Shaping a helical minibinder against a bacterial GTP-binding protein

A methionine on a loop of a bacterial GTP-binding protein offers a flexible, nonpolar side chain, in a site that also holds aromatic and positively charged residues. A 70-residue minibinder meets this target with two helices. Every structure and outcome described here is a computational prediction, and none is a laboratory measurement.

Target sequence: MQNKILKIDDINGKVYEIDNWKEKQAPQLKNYFDERIDEIKTLYEDLLDNYKWNKIIYESRIMFQPVVGKKYHLYQNDKGKRFLSLISPSDWNLKKNKMNYIGTFKQDTQQRWNVVELNKNEL

Starting binder: SNNMTPEERRQALLKELREDVVNYQEVIVNLAELMKTKLSKESLAKAREQRQNAKVEKARSKRMIAELEQ

This is the structural model for those sequences.
């Protein structure tokens, strides 16, 4: 995954080449490509973020068959082990239980986990 | 290949399963304590369900350990 995506950054160099064009009369064209590259970078970052969370959740302990669209909460204990739970962070005494709340997720029809909410420390 | 041998894989799986038993037991205990607090009817049902699920997974992990140690 990582190696296939690294080539997106090659485009930045081409946008800076517009400044080298003799006519320096194409600032709107440079702005057009700058904006298109920013849009592509945003989509790429979103893809990497989605991949990251799906890896984390599928590597965690899931003690049930997830229901599409239902909210599930991800925790990590003091040994670094992660598990997905039905129990919301408002119901736990996380400090007493030595647990860290990571976030809340929903599974879609393609078995992708989507972020509903992240603990502010995970932002 | 320079990856793990079959015996190394077996020992790594045993280590992971033993850690899982400890972690499932911790979940069981934490949920039992949570069920002693004031919870909504819905939250209590969720706690009971997850505690039962953790018991099932703990038992499964123990059976896998026993099979691997034979």
């Amino acid at each position: 995954m990582q190696n296939k995506i690294l080539k997106i950054d090659d485009i930045n160099g081409k946008v800076y080449e517009i400044d080298n064009w003799k006519e320096k009369q194409a600032p709107q064209l440079k702005n057009y490509f700058d904006e298109r590259i920013d849009e592509i970078k945003t989509l790429y970052e979103d893809l990497l973020d989605n991949y990251k969370w799906n890896k984390i959740i599928y590597e965690s302990r899931i003690m049930f068959q997830p229901v599409v669209g239902k909210k599930y909460h991800l925790y990590q204990n003091d040994k670094g082990k992660r598990f997905l739970s039905l129990i919301s962070p408002s119901d736990w005494n996380l400090k007493k239980n030595k647990m860290n709340y990571i976030g809340t997720f929903k599974q879609d029809t393609q078995q992708r986990w989507n972020v509903v909410e992240l603990n502010k420390n995970e932002l | 290949s320079n990856n793990m041998t079959p015996e190394e894989r077996r020992q790594a799986l045993l280590k992971e399963l033993r850690e899982d038993v400890v972690n499932y037991q911790e979940v069981i205990v934490n949920l039992a304590e949570l069920m002693k607090t004031k919870l909504s009817k819905e939250s209590l049902a969720k706690a009971r369900e997850q505690r039962q699920n953790a018991k099932v997974e703990k038992a499964r992990s123990k059976r896998m350990i026993a099979e691997l140690e034979q």

The starting design is the initial running best, and each round is built on and compared with the running best of the moment.

Round 1 pairs E16D with Y24A, and the variant underperforms badly in silico. On the binder's first helix, Glu16 forms a salt bridge with target Arg61, while Tyr24 lies against target Arg61 and Met63. The variant has no reliable placement, and either the shorter acid or the missing ring could be responsible.

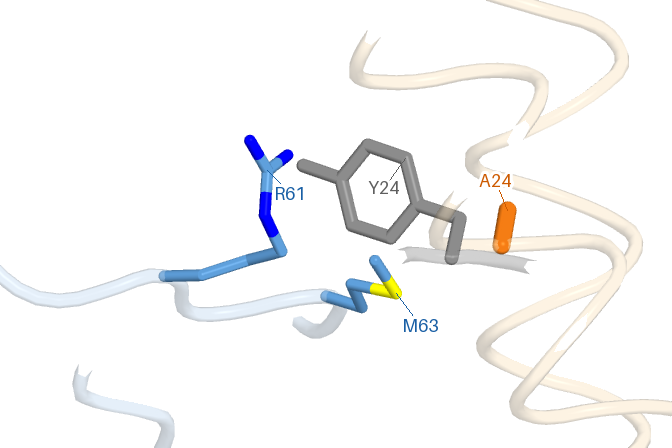
Y24A beside target Arg61 and Met63, with the old side chain gray, the new one orange and the target's residues blue. Each close-up shows one of several predicted models, with close polar atoms joined by dashes; a bond that most other predictions lack is treated as absent in the text.

Round 2 makes K46I, and predicted affinity is far lower. Lys46, on the binder's second helix, only grazes target Leu86 and Ile87. Such light contact does not explain why isoleucine leaves the complex so uncertain.

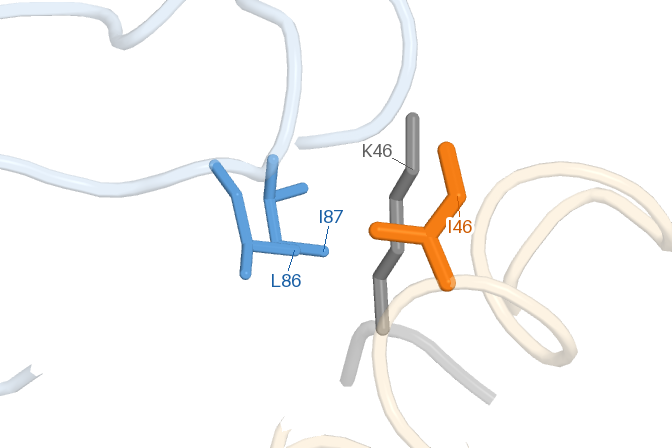
K46I near target Leu86 and Ile87.

In round 3, D20S with V27H is far inferior by the score. Binder Asp20 pairs with target Arg61, and binder Val27 rests on target Phe83. Losing the charge or setting a polar ring against phenylalanine could each hurt, but no dependable complex emerges.

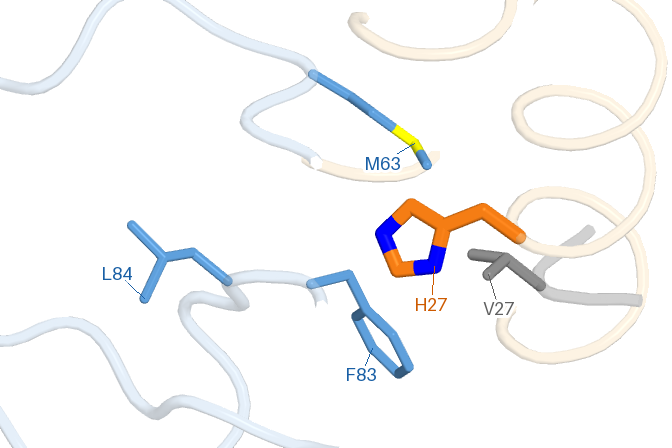
V27H with target Met63, Phe83 and Leu84.

Round 4 tries N53E, which greatly underperforms in silico. Binder Asn53, on the second helix, touches target Met63 and hydrogen-bonds to its backbone. The variant cannot be placed with confidence, perhaps because a longer, charged side chain fits poorly so near the loop.

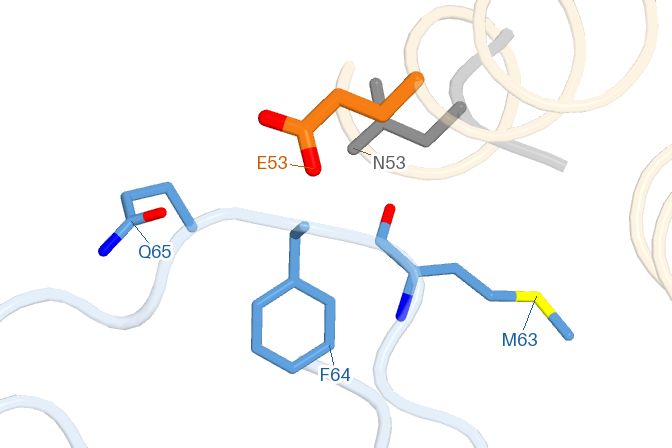
N53E with target Met63, Phe64 and Gln65.

Round 5 combines D20L and N30G, giving much lower predicted affinity. Leucine cannot keep the salt bridge from binder Asp20 to target Arg61. Glycine removes the side chain that meets target Asn97 and may loosen the helix. The binding geometry becomes unclear, and the two effects cannot be separated.

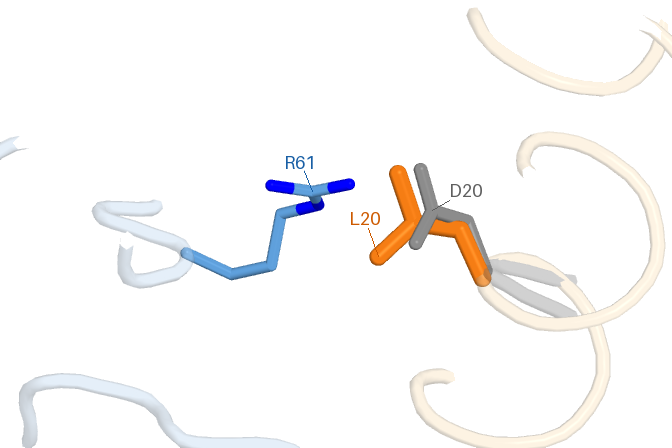
D20L by target Arg61, with the variant laid onto the earlier design's pose.

N23D, in round 6, is markedly inferior by the score. Binder Asn23 hydrogen-bonds to target Asn77 and leans on target Lys81. Aspartate yields no trustworthy arrangement despite its similar size, which suggests that a negative charge is unwelcome here, even beside a lysine.

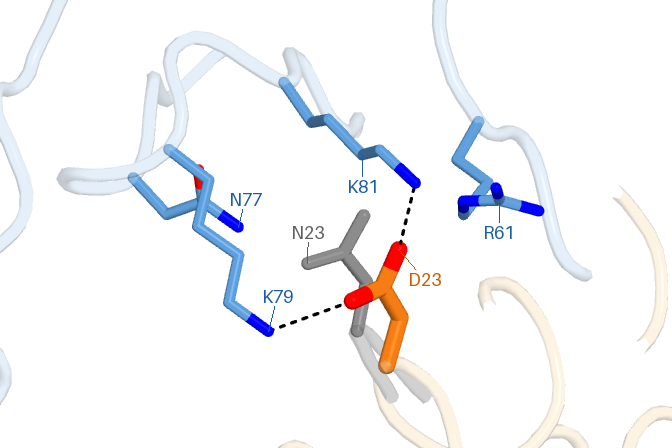
N23D among target Arg61, Asn77, Lys79 and Lys81.

Round 7 introduces N53F, and predicted affinity is much lower. Phenylalanine's side chain cannot reproduce the hydrogen bond from binder Asn53 to the target's Met63 backbone. Its bulk may also crowd the loop, although the modelled complex is too uncertain to show this.

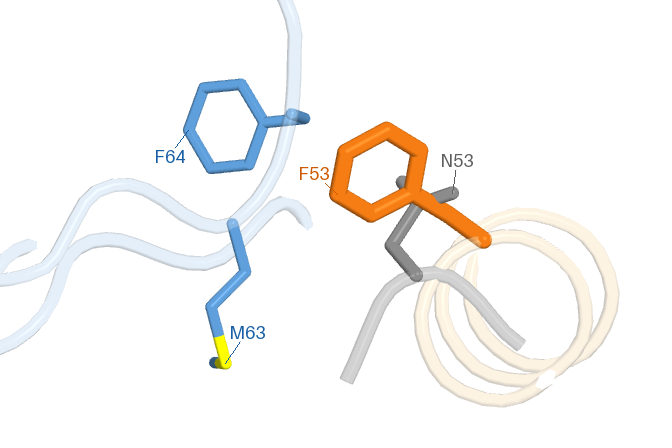
N53F beside target Met63 and Phe64.

With Y24R, round 8 underperforms by a wide margin in silico. The binder loses the ring that covers target Arg61 and Met63, and finds no settled position. A plausible reason is that a flat packing surface gives way to a positive charge next to another arginine.

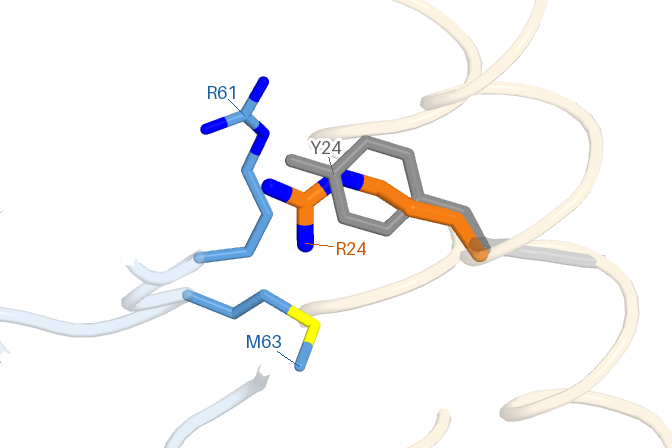
Y24R with target Arg61 and Met63, superimposed on the earlier design's pose.

Round 9 joins L34K to E49L and is far inferior by the score. Binder Leu34 lies against target Trp92, and binder Glu49 against target Leu86. Lysine may suit the aromatic surface less well than leucine, but the new contacts cannot be trusted and either substitution may be at fault.

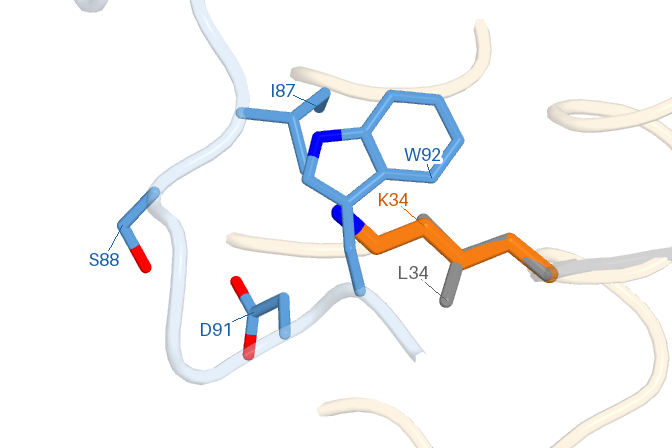
L34K near target Ile87, Ser88, Asp91 and Trp92, overlaid on the earlier design's pose.

Round 10 makes N53G, which strongly outperforms the running best in silico. Glycine gives up the hydrogen bond to target Met63 and only brushes that residue. The binder also loses Glu26's hydrogen bond to target Asn77 and Leu34's packing against target Trp92, so the contacts alone do not explain the gain. Since glutamate and phenylalanine both fare poorly here, the likely lesson is that the target loop leaves little room for a side chain. N53G is carried forward.

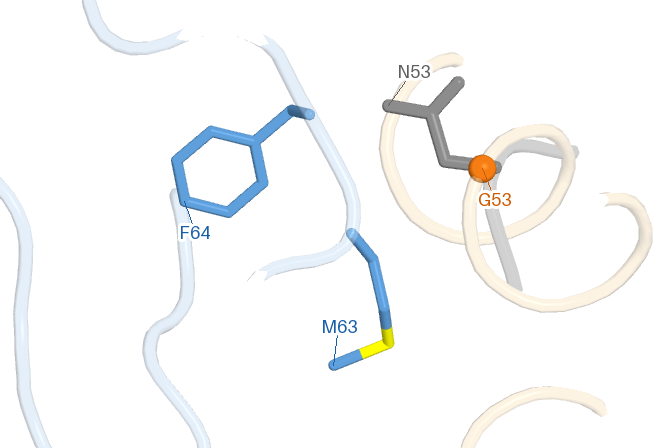
N53G beside target Met63 and Phe64.

Round 11 adds L34R and E49D, and predicted affinity is far lower. In the running best, Leu34 skims target Ile87 and Asp91, while Glu49 still meets target Leu86. A long cation at the first position or reduced reach at the second could be costly, but the variant has no credible placement to inspect.

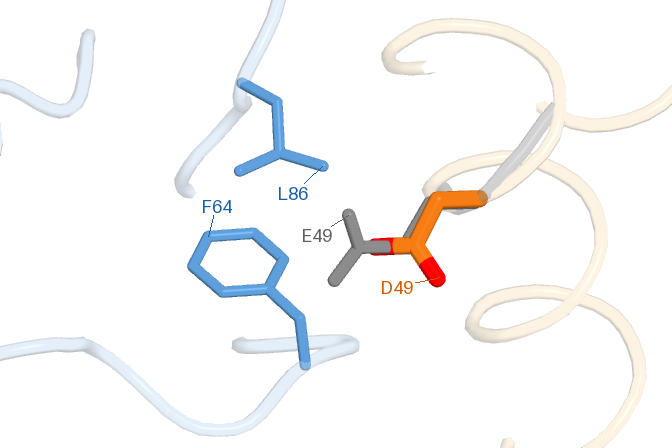
E49D with target Phe64 and Leu86, laid onto the earlier design's pose.

In round 12, Q50D is inferior by the score. Binder Gln50 hydrogen-bonds to target Ser85 and to the backbone of target Leu84 and Leu86. Aspartate keeps the Ser85 and Leu86 bonds but loses the one to Leu84. New packing, of Asp50 against target Leu86 and binder Val27 against target Met63, does not compensate. The shorter side chain may span this stretch less comfortably.

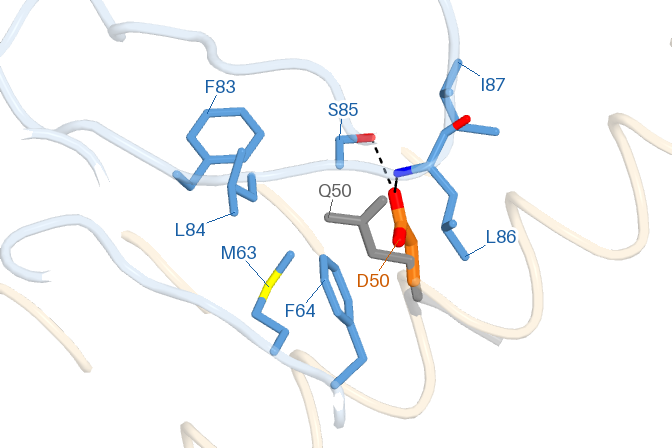
Q50D with target residues including Leu84, Ser85 and Leu86.

Round 13 brings N23L together with Q50E, and predicted affinity is higher. Binder Leu23 trades the hydrogen bond to target Asn77 for broader packing across target Arg61, Lys81 and Phe83, whose aliphatic stems and aromatic ring plausibly suit leucine. Binder Glu50 retains glutamine's length and its bonds to target Ser85 and Leu86, though not Leu84, so that last bond appears dispensable. Elsewhere, binder Val22 meets target Lys79, binder Val27 reaches target Met63, and binder Glu26 regains its bond to target Asn77. Both substitutions enter the running best, and neither can be credited alone.

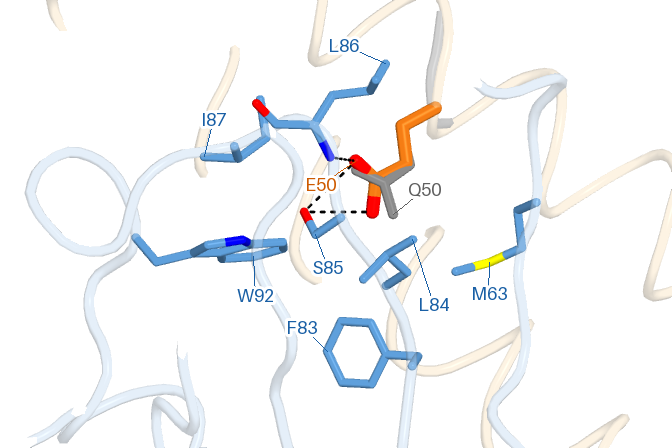
Q50E with target residues including Leu84, Ser85, Leu86 and Trp92.

E26A, in round 14, leaves predicted affinity about the same. Alanine forfeits binder Glu26's hydrogen bond to target Asn77 and salt bridge to target Lys79, and binder Val22 also parts from that lysine. Relief of repulsion from target Asp78, and a new bond from binder Asn30 to target Asn97, may offset these losses. The running best keeps Glu26.

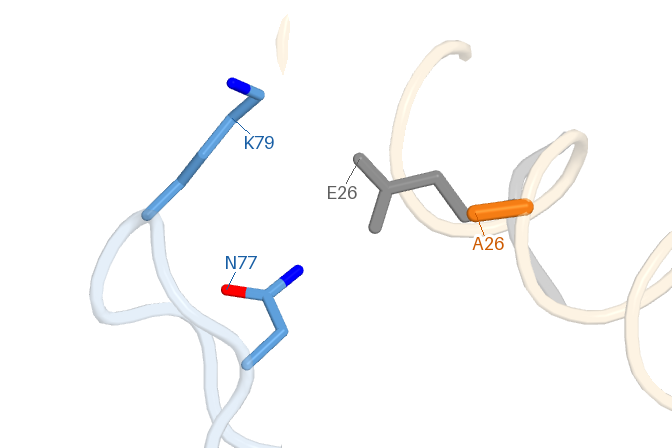
E26A near target Asn77 and Lys79.

Round 15 couples L23N with K46A and underperforms in silico. Binder Asn23 recovers its bond to target Asn77 and still touches Lys81, but no longer covers Arg61 or Phe83. The binder's Asp20, Val22 and Glu26 lose their links to target Lys81, Lys79 and Asn77, respectively. Binder Ala46 contacts target Leu86, as the lysine does in the running best. The contacts therefore point toward position 23, although the round does not isolate it.

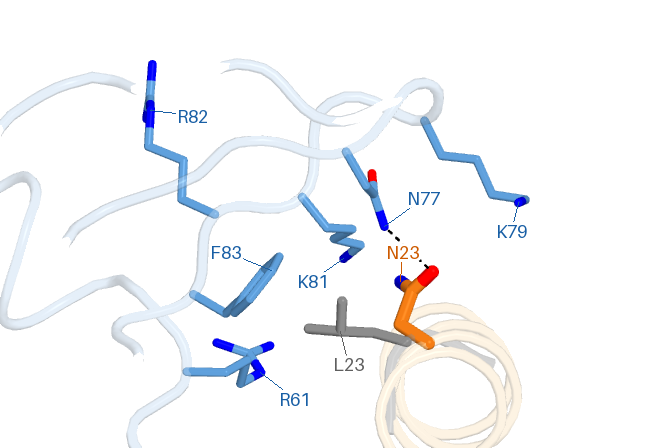
L23N among target residues including Arg61, Asn77, Lys81 and Phe83.

Round 16 tests N30Q, which is level with the running best by the score. Both amides rest against target Trp92 and Asn97, so the extra methylene seems to add nothing. Asn30 stays in the binder.

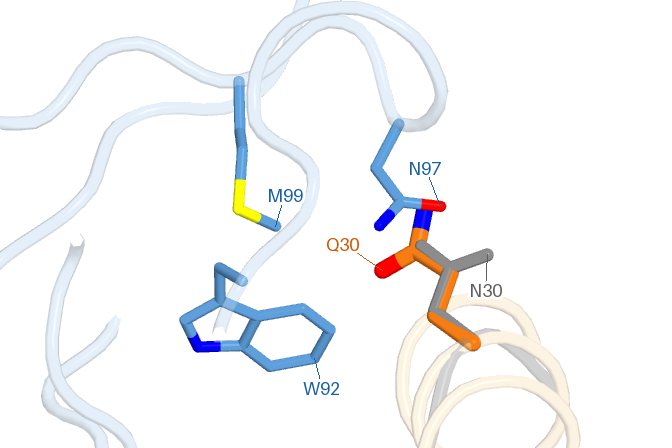
N30Q with target Trp92, Asn97 and Met99.

With E33L in round 17, predicted affinity is essentially unchanged. Binder Glu33 scarcely reaches target Lys96, and leucine finds no lasting partner, as expected at the rim of an interface. The substitution is not kept.

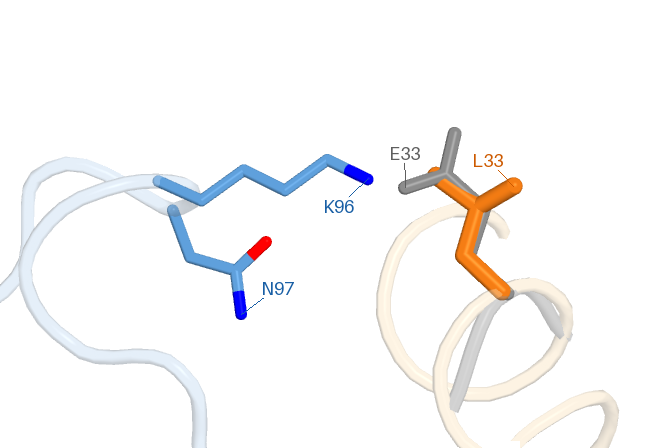
E33L near target Lys96 and Asn97.

Round 18 makes E57H and performs on a par with the running best in silico. Histidine lies against target Met63 as glutamate does, while binder Ala54 slips off that methionine. The contact at position 57 apparently needs no negative charge, and the running best stands.

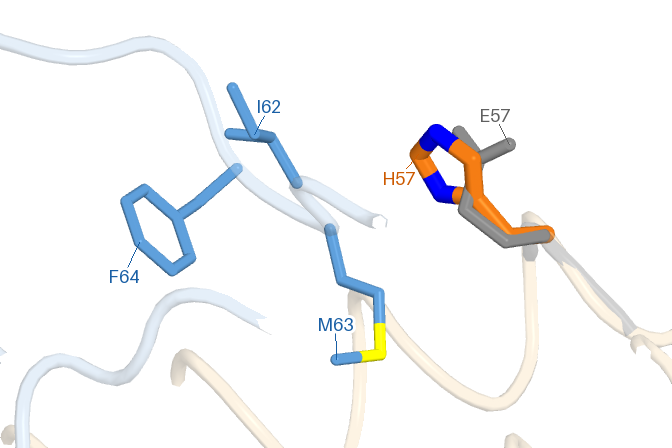
E57H with target Ile62, Met63 and Phe64.

The best design overall is that of round 13, carrying N23L, Q50E and N53G. Its predicted affinity is far higher than that of the start, and its interface is modelled with confidence.

Final binder: SNNMTPEERRQALLKELREDVVLYQEVIVNLAELMKTKLSKESLAKAREERQGAKVEKARSKRMIAELEQ

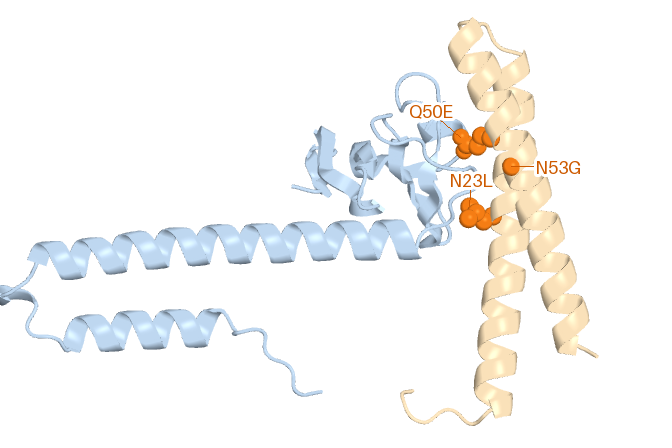
The whole final complex, with the target pale blue, the binder pale orange and the side chains that differ from the start as orange spheres.

On the binder's first helix, the predictions favor acids beside a nonpolar patch. Glu16, Glu19 and Asp20 pair with the target's Arg61 and Lys81, while binder Leu23, Tyr24 and Val27 cover the surface formed by target Arg61, Met63 and Phe83. Further along, binder Leu31 and Leu34 meet target Trp92 and Ile87. On the second helix, the clearest preference is for glycine at 53, opposite target Met63. Position 50 is best served by a hydrogen-bonding side chain as long as glutamate or glutamine, facing target Ser85 and Leu86. Binder positions 26, 30, 33 and 57 each tolerate the one alternative tried.

The predictions disfavor a bulky residue at binder position 53, aspartate at 23 or 50, arginine at 24 and isoleucine at 46. On the weaker evidence of paired substitutions, they also favor keeping the binder's Asp20, Leu34 and Glu49.